Q: What is the target, and where does the antibody sit on it?

A: It is a DUF1508 domain-containing protein from Micromonosporaceae, possibly just one domain. The starting antibody Fv covers several strands and nearby loops, and reaches the C-terminal tail. All structures and effects here are predictions, with no binding measurements behind them.

Q: The target sequence is: MIRFEARQDGSGRWRLVSRTRAGADVLAHEAGTPDLLPWRQAVEWLRRGGGEVEVVGTPVEHFHWVLHAADGTVVAESPAVHRDPAVCRIAFTNAERAARTVFGGLREPQASGGRLTRHPARLS

The starting Fv, numbered sequentially along each chain rather than by an antibody scheme, is: VH: QVQLQESGPGLVAPSQSLSITCTVSGFSLTYLNVNWVRQPPGKGLEWLGMIQEDGNPKYNSALKSRLSISKDNSKSQVFLKMNSLHTDDTARYYCARLYHRALDYWGQGTTVTVSS VL: DIVLTQSPASLSASVGETVTITCRASGNVKYKLAWYQQKQGKSPQLLVYYASRLEDGVPSRFSGSGSGTQYSLKINSLQPDDFGSYYCQHNDGSTGTFGGGTKLEIK

Predicted starting complex, target first:
Amino acid sequence: MIRFEARQDGSGRWRLVSRTRAGADVLAHEAGTPDLLPWRQAVEWLRRGGGEVEVVGTPVEHFHWVLHAADGTVVAESPAVHRDPAVCRIAFTNAERAARTVFGGLREPQASGGRLTRHPARLS
Amino acid sequence: QVQLQESGPGLVAPSQSLSITCTVSGFSLTYLNVNWVRQPPGKGLEWLGMIQEDGNPKYNSALKSRLSISKDNSKSQVFLKMNSLHTDDTARYYCARLYHRALDYWGQGTTVTVSS
Amino acid sequence: DIVLTQSPASLSASVGETVTITCRASGNVKYKLAWYQQKQGKSPQLLVYYASRLEDGVPSRFSGSGSGTQYSLKINSLQPDDFGSYYCQHNDGSTGTFGGGTKLEIK
Repeated sequence: MIRFEARQDGSGRWRLVSRTRAGADVLAHEAGTPDLLPWRQAVEWLRRGGGEVEVVGTPVEHFHWVLHAADGTVVAESPAVHRDPAVCRIAFTNAERAARTVFGGLREPQASGGRLTRHPARLS
Repeated sequence: QVQLQESGPGLVAPSQSLSITCTVSGFSLTYLNVNWVRQPPGKGLEWLGMIQEDGNPKYNSALKSRLSISKDNSKSQVFLKMNSLHTDDTARYYCARLYHRALDYWGQGTTVTVSS
Repeated sequence: DIVLTQSPASLSASVGETVTITCRASGNVKYKLAWYQQKQGKSPQLLVYYASRLEDGVPSRFSGSGSGTQYSLKINSLQPDDFGSYYCQHNDGSTGTFGGGTKLEIK
């Protein structure tokens, strides 16, 4: 059960949440930069792809992903809750799917032949 | 707590080779890149290269023919080697870790003097 | 290779003033631009990464901005501890380069 939550004050703060009986997991949230994009623009990068994902962390600090727009702007992040970079990469893919579920009415074209949505960034 | 510490020879003759060891603690070299940076006396910072988490080295193109960067993950050590030294290679040499496309922790640096 | 041109090379200012240091890149660095402070005899310290994001513990009077090939570091209400050298850097995880530096001196 996926929910999108946005502040109504125009701040650009938002989060994408997966809720279960056991609790809620934040899948994605706004970038930690001073000049936030409007949430519709930020979420569009998750929904449509075409950005660059960077997986950053260590086992002690935990891993999080950072999504960059094509121009390099940081548009979305995950919490640093992942203990393994491969799990963090899967969490990014799940956040993309969740964004398409919540804001879907449009089907994203699937690339064939091995091109397209940019996923694992190099660690660091 | 994250630390980096450089250890080098101090004084080296021209045409010889320089070897510096960076010992890290508080993080694993299997997850994060380590960069090498130098600073000649009274001058700015110069990027020398890095060792990526997967063991792939990258070099400043102007110095590439003289540089070798490697690591030993089990010893938490990164190695810088520079061949064919000139007096212009006199500098303070730093190692620093890469995190979020920036160098967030630096060693204190080690001074290497190249003198005949 | 990307070349970073930093200006001014040196700058004199008084405590309480606001200063701006600029960094121009020879190509689009896509916000992969960091700022460092180096005090005399010390190692550099990270101030800003991703062009505008403050490192933890850096006072909010520091701010980074810019896009594409043009970036700036702004220091509001200068404090005595802010005098020293400042460097911009581009690093994309495979290459790196530093600007020439800016020495910020007390007037």

What does the swap VH L32A do in CDR-H1?

A: The mutant is expected to be a much weaker binder. VH Leu32 rests against the target's Thr58, which alanine may be too short to reach. The mutant has no reliable pose, so that explanation is an inference.

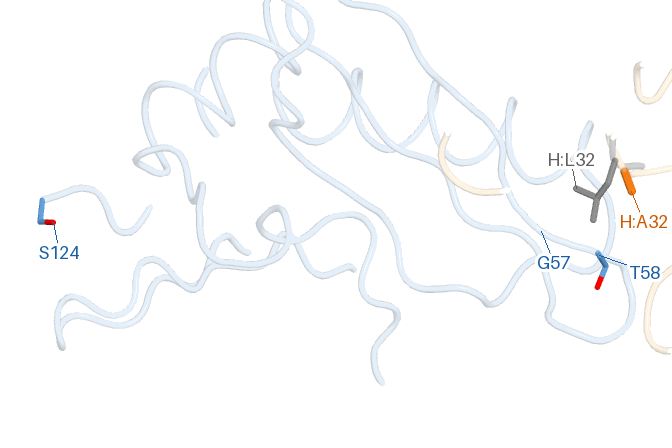
VH L32A near the target's Gly57, Thr58 and Ser124, with the old side chain gray, the new one orange and target residues blue. Here and below, any dashes link polar atoms that lie close in one sampled model; the text counts only contacts that most of the models share.

Q: What about VH Y99T with VL Y50G?

A: Expect a far weaker binder. VH Tyr99, in CDR-H3, lies against the target's Val56 and Gly57. VL Tyr50, in CDR-L2, hydrogen-bonds to Glu54 and covers Val66, His68 and Val74. Both rings go and the placement becomes uncertain, so neither swap can be blamed alone.

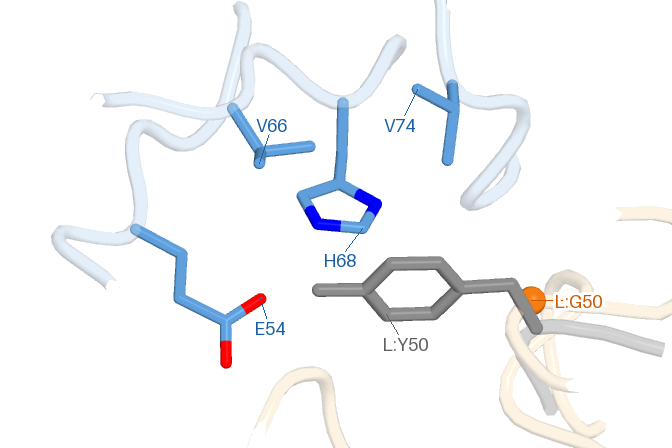
VL Y50G with the target's Glu54, Val66, His68 and Val74.

Q: And VH L98I with VH Y99N, both in CDR-H3?

A: This too is expected to be a much weaker binder, with no dependable pose. VH Leu98 touches the target's Ser124. Isoleucine branches closer to the backbone, while asparagine offers Val56 a small polar group in place of a ring; either could matter.

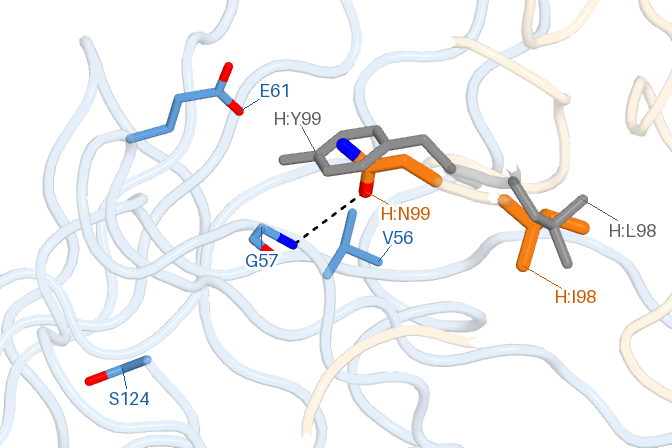
VH L98I and Y99N with the target's Val56, Gly57, Glu61 and Ser124.

Q: How does VH L98P with VL S52Y fare?

A: The prediction is a far weaker binder, without a settled position. Proline may distort CDR-H3, and tyrosine may crowd the spot where the small VL Ser52, in CDR-L2, meets the target's Pro34.

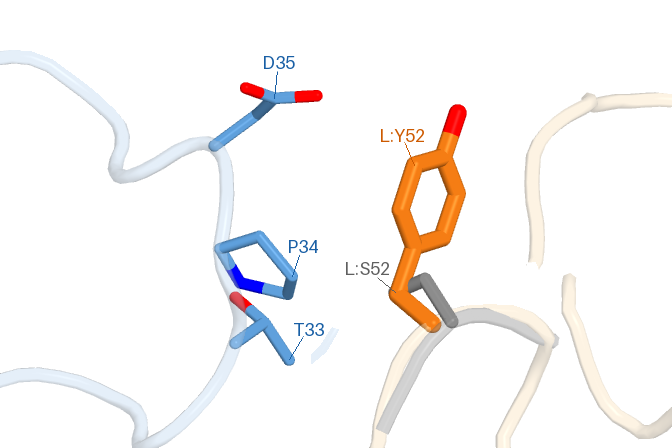
VL S52Y, laid onto the working design's pose, near the target's Thr33, Pro34 and Asp35.

Q: What happens with VH Y31R in CDR-H1?

A: It is expected to be a much weaker binder. VH Tyr31 nestles against the target's Pro59, Phe63 and Pro85. A flexible, charged arginine probably suits that nonpolar patch poorly, though no trustworthy pose shows it.

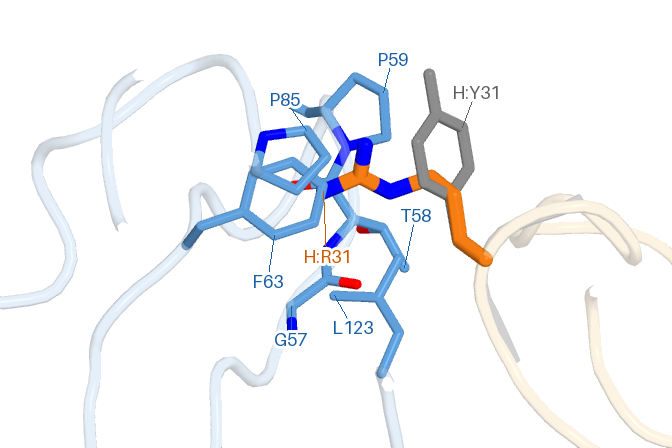
VH Y31R, overlaid on the working design's pose, near the target's Pro59, Phe63 and Pro85.

Q: And VH Y31D with VH Y99F?

A: A far weaker binder is expected, with uncertain placement. Aspartate brings charge to the same patch, while phenylalanine keeps the ring at VH 99 and drops only its hydroxyl. Aspartate seems the likelier cause, but the swaps are not separated.

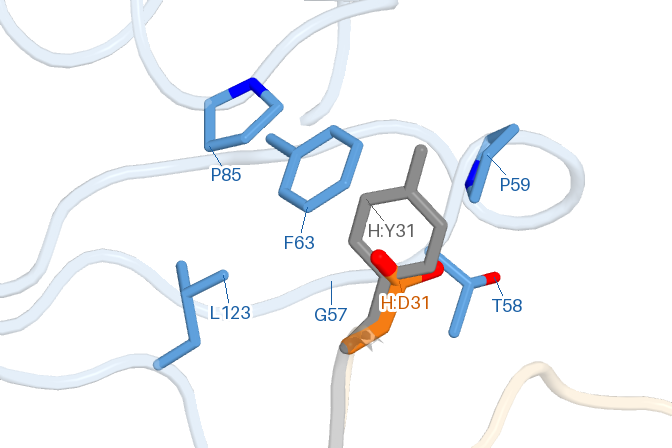
VH Y31D, laid onto the working design's pose, near the target's Pro59, Phe63 and Pro85.

Q: What about VH E53V with VH L98E?

A: That mutant is expected to be a weaker binder. VH Glu53, in CDR-H2, forms a salt bridge with the target's Arg122, which valine cannot make, and glutamate puts a charge where leucine meets Ser124. No firm pose tells us which matters more.

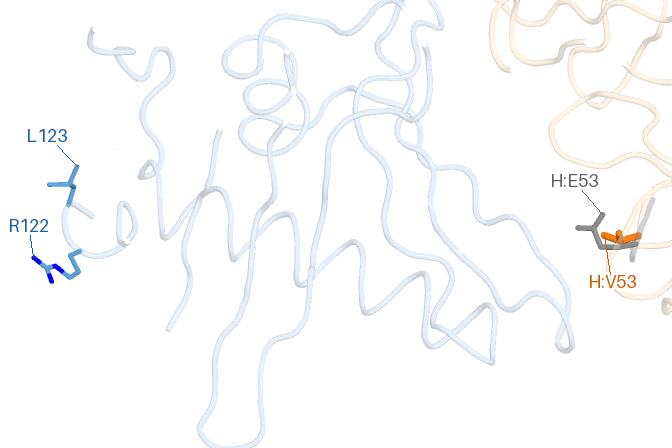
VH E53V with the target's Arg122 and Leu123.

Q: How about VH Y31W with VL Y50K?

A: A much weaker binder is predicted, and its pose is unresolved. Tryptophan is aromatic but may be too bulky for the proline-lined patch. Lysine could in principle pair with the target's Glu54, but lacks a flat face for Val66 and Val74. Either swap could be responsible.

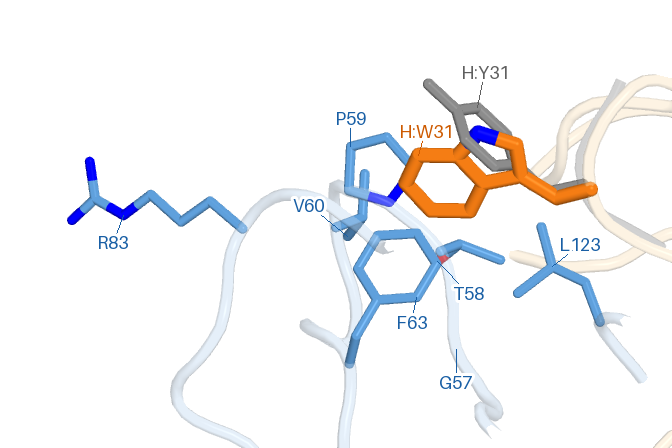
VH Y31W, overlaid on the working design's pose, near the target's Pro59, Phe63 and Arg83.

Q: And VH Y31E alone?

A: Expect a far weaker binder, with no convincing placement. Arginine and glutamate each fare badly here on their own, suggesting that the ring's fit against the target's Phe63 and prolines matters more than the sign of a charge.

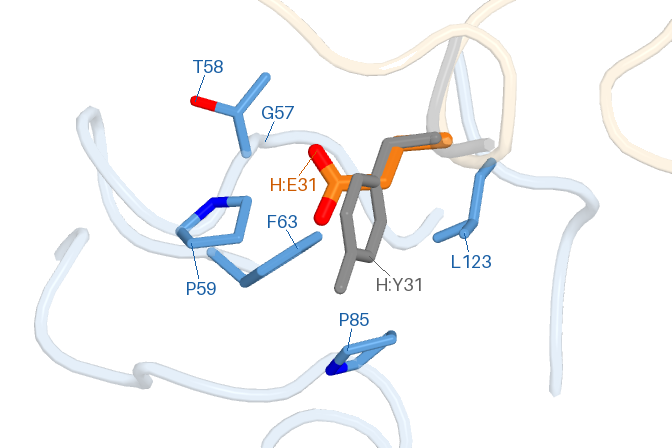
VH Y31E, laid onto the working design's pose, near the target's Pro59, Phe63 and Pro85.

Q: What does VH R101Q with VL Y50L do?

A: It is expected to be a much weaker binder, and the pose is unreliable. VH Arg101, in CDR-H3, leans on the target's Glu54. Glutamine removes the positive charge there, and leucine cannot make tyrosine's hydrogen bond to that same glutamate, so both may contribute.

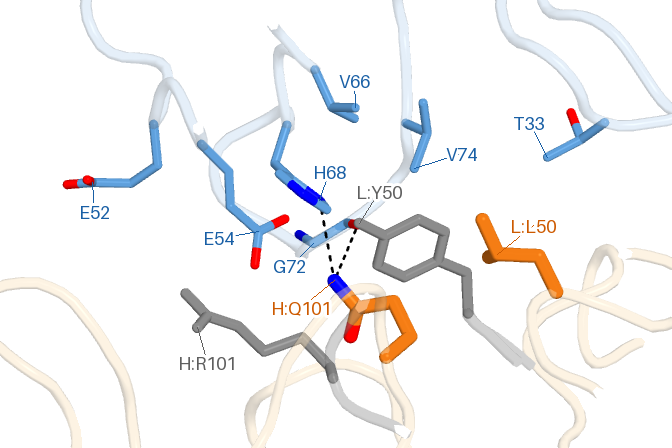
VH R101Q and VL Y50L with the target's Glu52, Glu54, Val66 and His68.

Q: And VH R101N with VL S52P?

A: The prediction is a far weaker binder with no clear pose. Asparagine is short and neutral beside the target's acidic strand, and proline may bend CDR-L2 near Pro34. Their effects cannot be told apart.

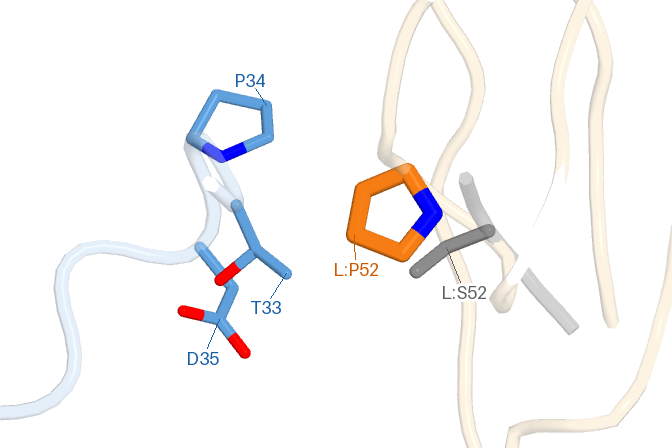
VL S52P, overlaid on the working design's pose, near the target's Thr33, Pro34 and Asp35.

Q: What about VH G55N with VL Y31Q?

A: This mutant is expected to be a much stronger binder and becomes the working design. In CDR-L1, VL Tyr31 lies against the target's Asp71, Gly72 and Thr73. Glutamine still touches Gly72 and adds hydrogen bonds to Thr73 and the Asp71 backbone, although VL Lys30 loses touch with Asp71. A slim polar side chain plausibly suits this loop. VH 55, in CDR-H2, makes no lasting contact before or after, but may act indirectly, so the pair shares the credit.

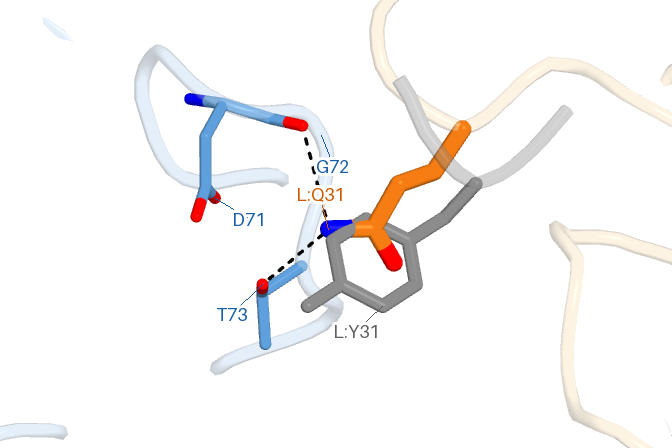
VL Y31Q with the target's Asp71, Gly72 and Thr73.

Q: What does VH H100P do to that design?

A: It is expected to be a much weaker binder. VH His100, in CDR-H3, touches the target's Val56 and hydrogen-bonds to His64. Proline's side chain cannot make that bond and may reshape the loop; no reliable pose emerges.

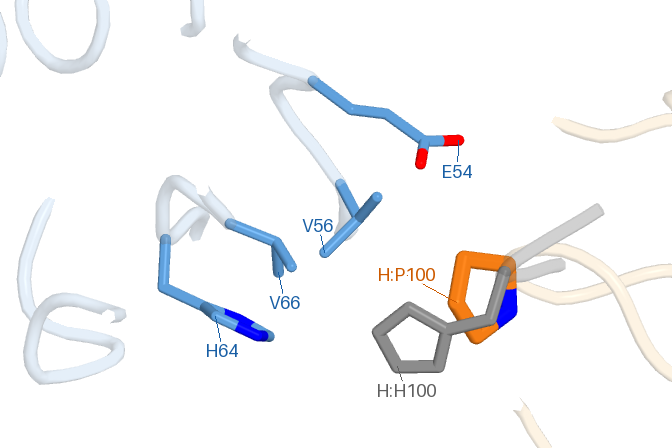
VH H100P with the target's Glu54, Val56, His64 and Val66.

Q: And VL Q31K?

A: A stronger binder is expected, so it becomes the working design. Lysine keeps the contact with the target's Gly72 and the hydrogen bond to Thr73, but loses the bond to the Asp71 backbone. The contacts alone do not explain the gain. Attraction to Asp71 may help, though no salt bridge appears.

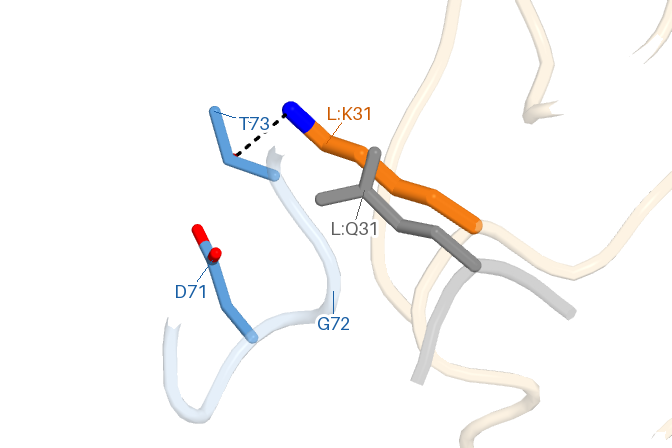
VL Q31K with the target's Asp71, Gly72 and Thr73.

Q: Which design is best overall?

A: The one carrying VH G55N and VL Y31K. It has a confidently modelled interface and is expected to be a much stronger binder than the start.

Its sequence is: VH: QVQLQESGPGLVAPSQSLSITCTVSGFSLTYLNVNWVRQPPGKGLEWLGMIQEDNNPKYNSALKSRLSISKDNSKSQVFLKMNSLHTDDTARYYCARLYHRALDYWGQGTTVTVSS VL: DIVLTQSPASLSASVGETVTITCRASGNVKKKLAWYQQKQGKSPQLLVYYASRLEDGVPSRFSGSGSGTQYSLKINSLQPDDFGSYYCQHNDGSTGTFGGGTKLEIK

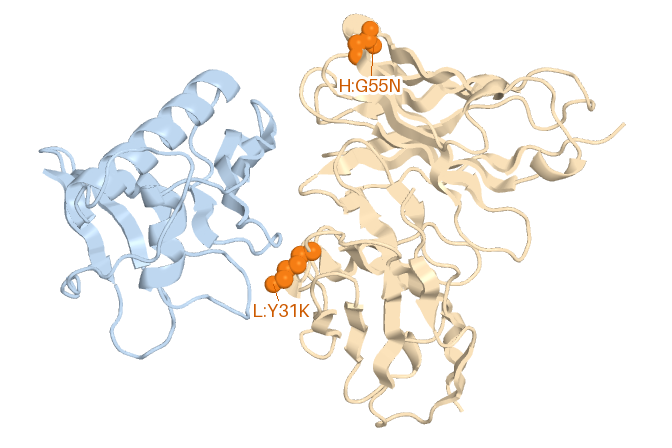
The whole final complex, with the target pale blue, the binder pale orange and side chains that differ from the start as orange spheres.

Q: So what does this target want from a binder?

A: The predictions favor tyrosine at VH 31 against the target's Pro59, Phe63 and Pro85, leucine at VH 32 against Thr58, and histidine at VH 100 bonding to His64. They also support keeping VH Tyr99 over Val56 and Gly57, and VL Tyr50 over Val66, His68 and Val74, though these change only in paired swaps.

Positive side chains suit the target's glutamates. In the final model, VH Arg97 pairs with Glu61, VH Arg101 and VL Lys32 with Glu52, and VL Arg53 with Glu77, while the starting contacts with the tail and Pro34 are absent. At VL 31, a long polar side chain reaching Thr73 is favored, lysine above glutamine, here alongside VH Asn55.

The predictions argue against charge at VH 31, trimming VH Leu32 to alanine, proline at VH 100 and, less certainly, removing the rings at VH 99 and VL 50.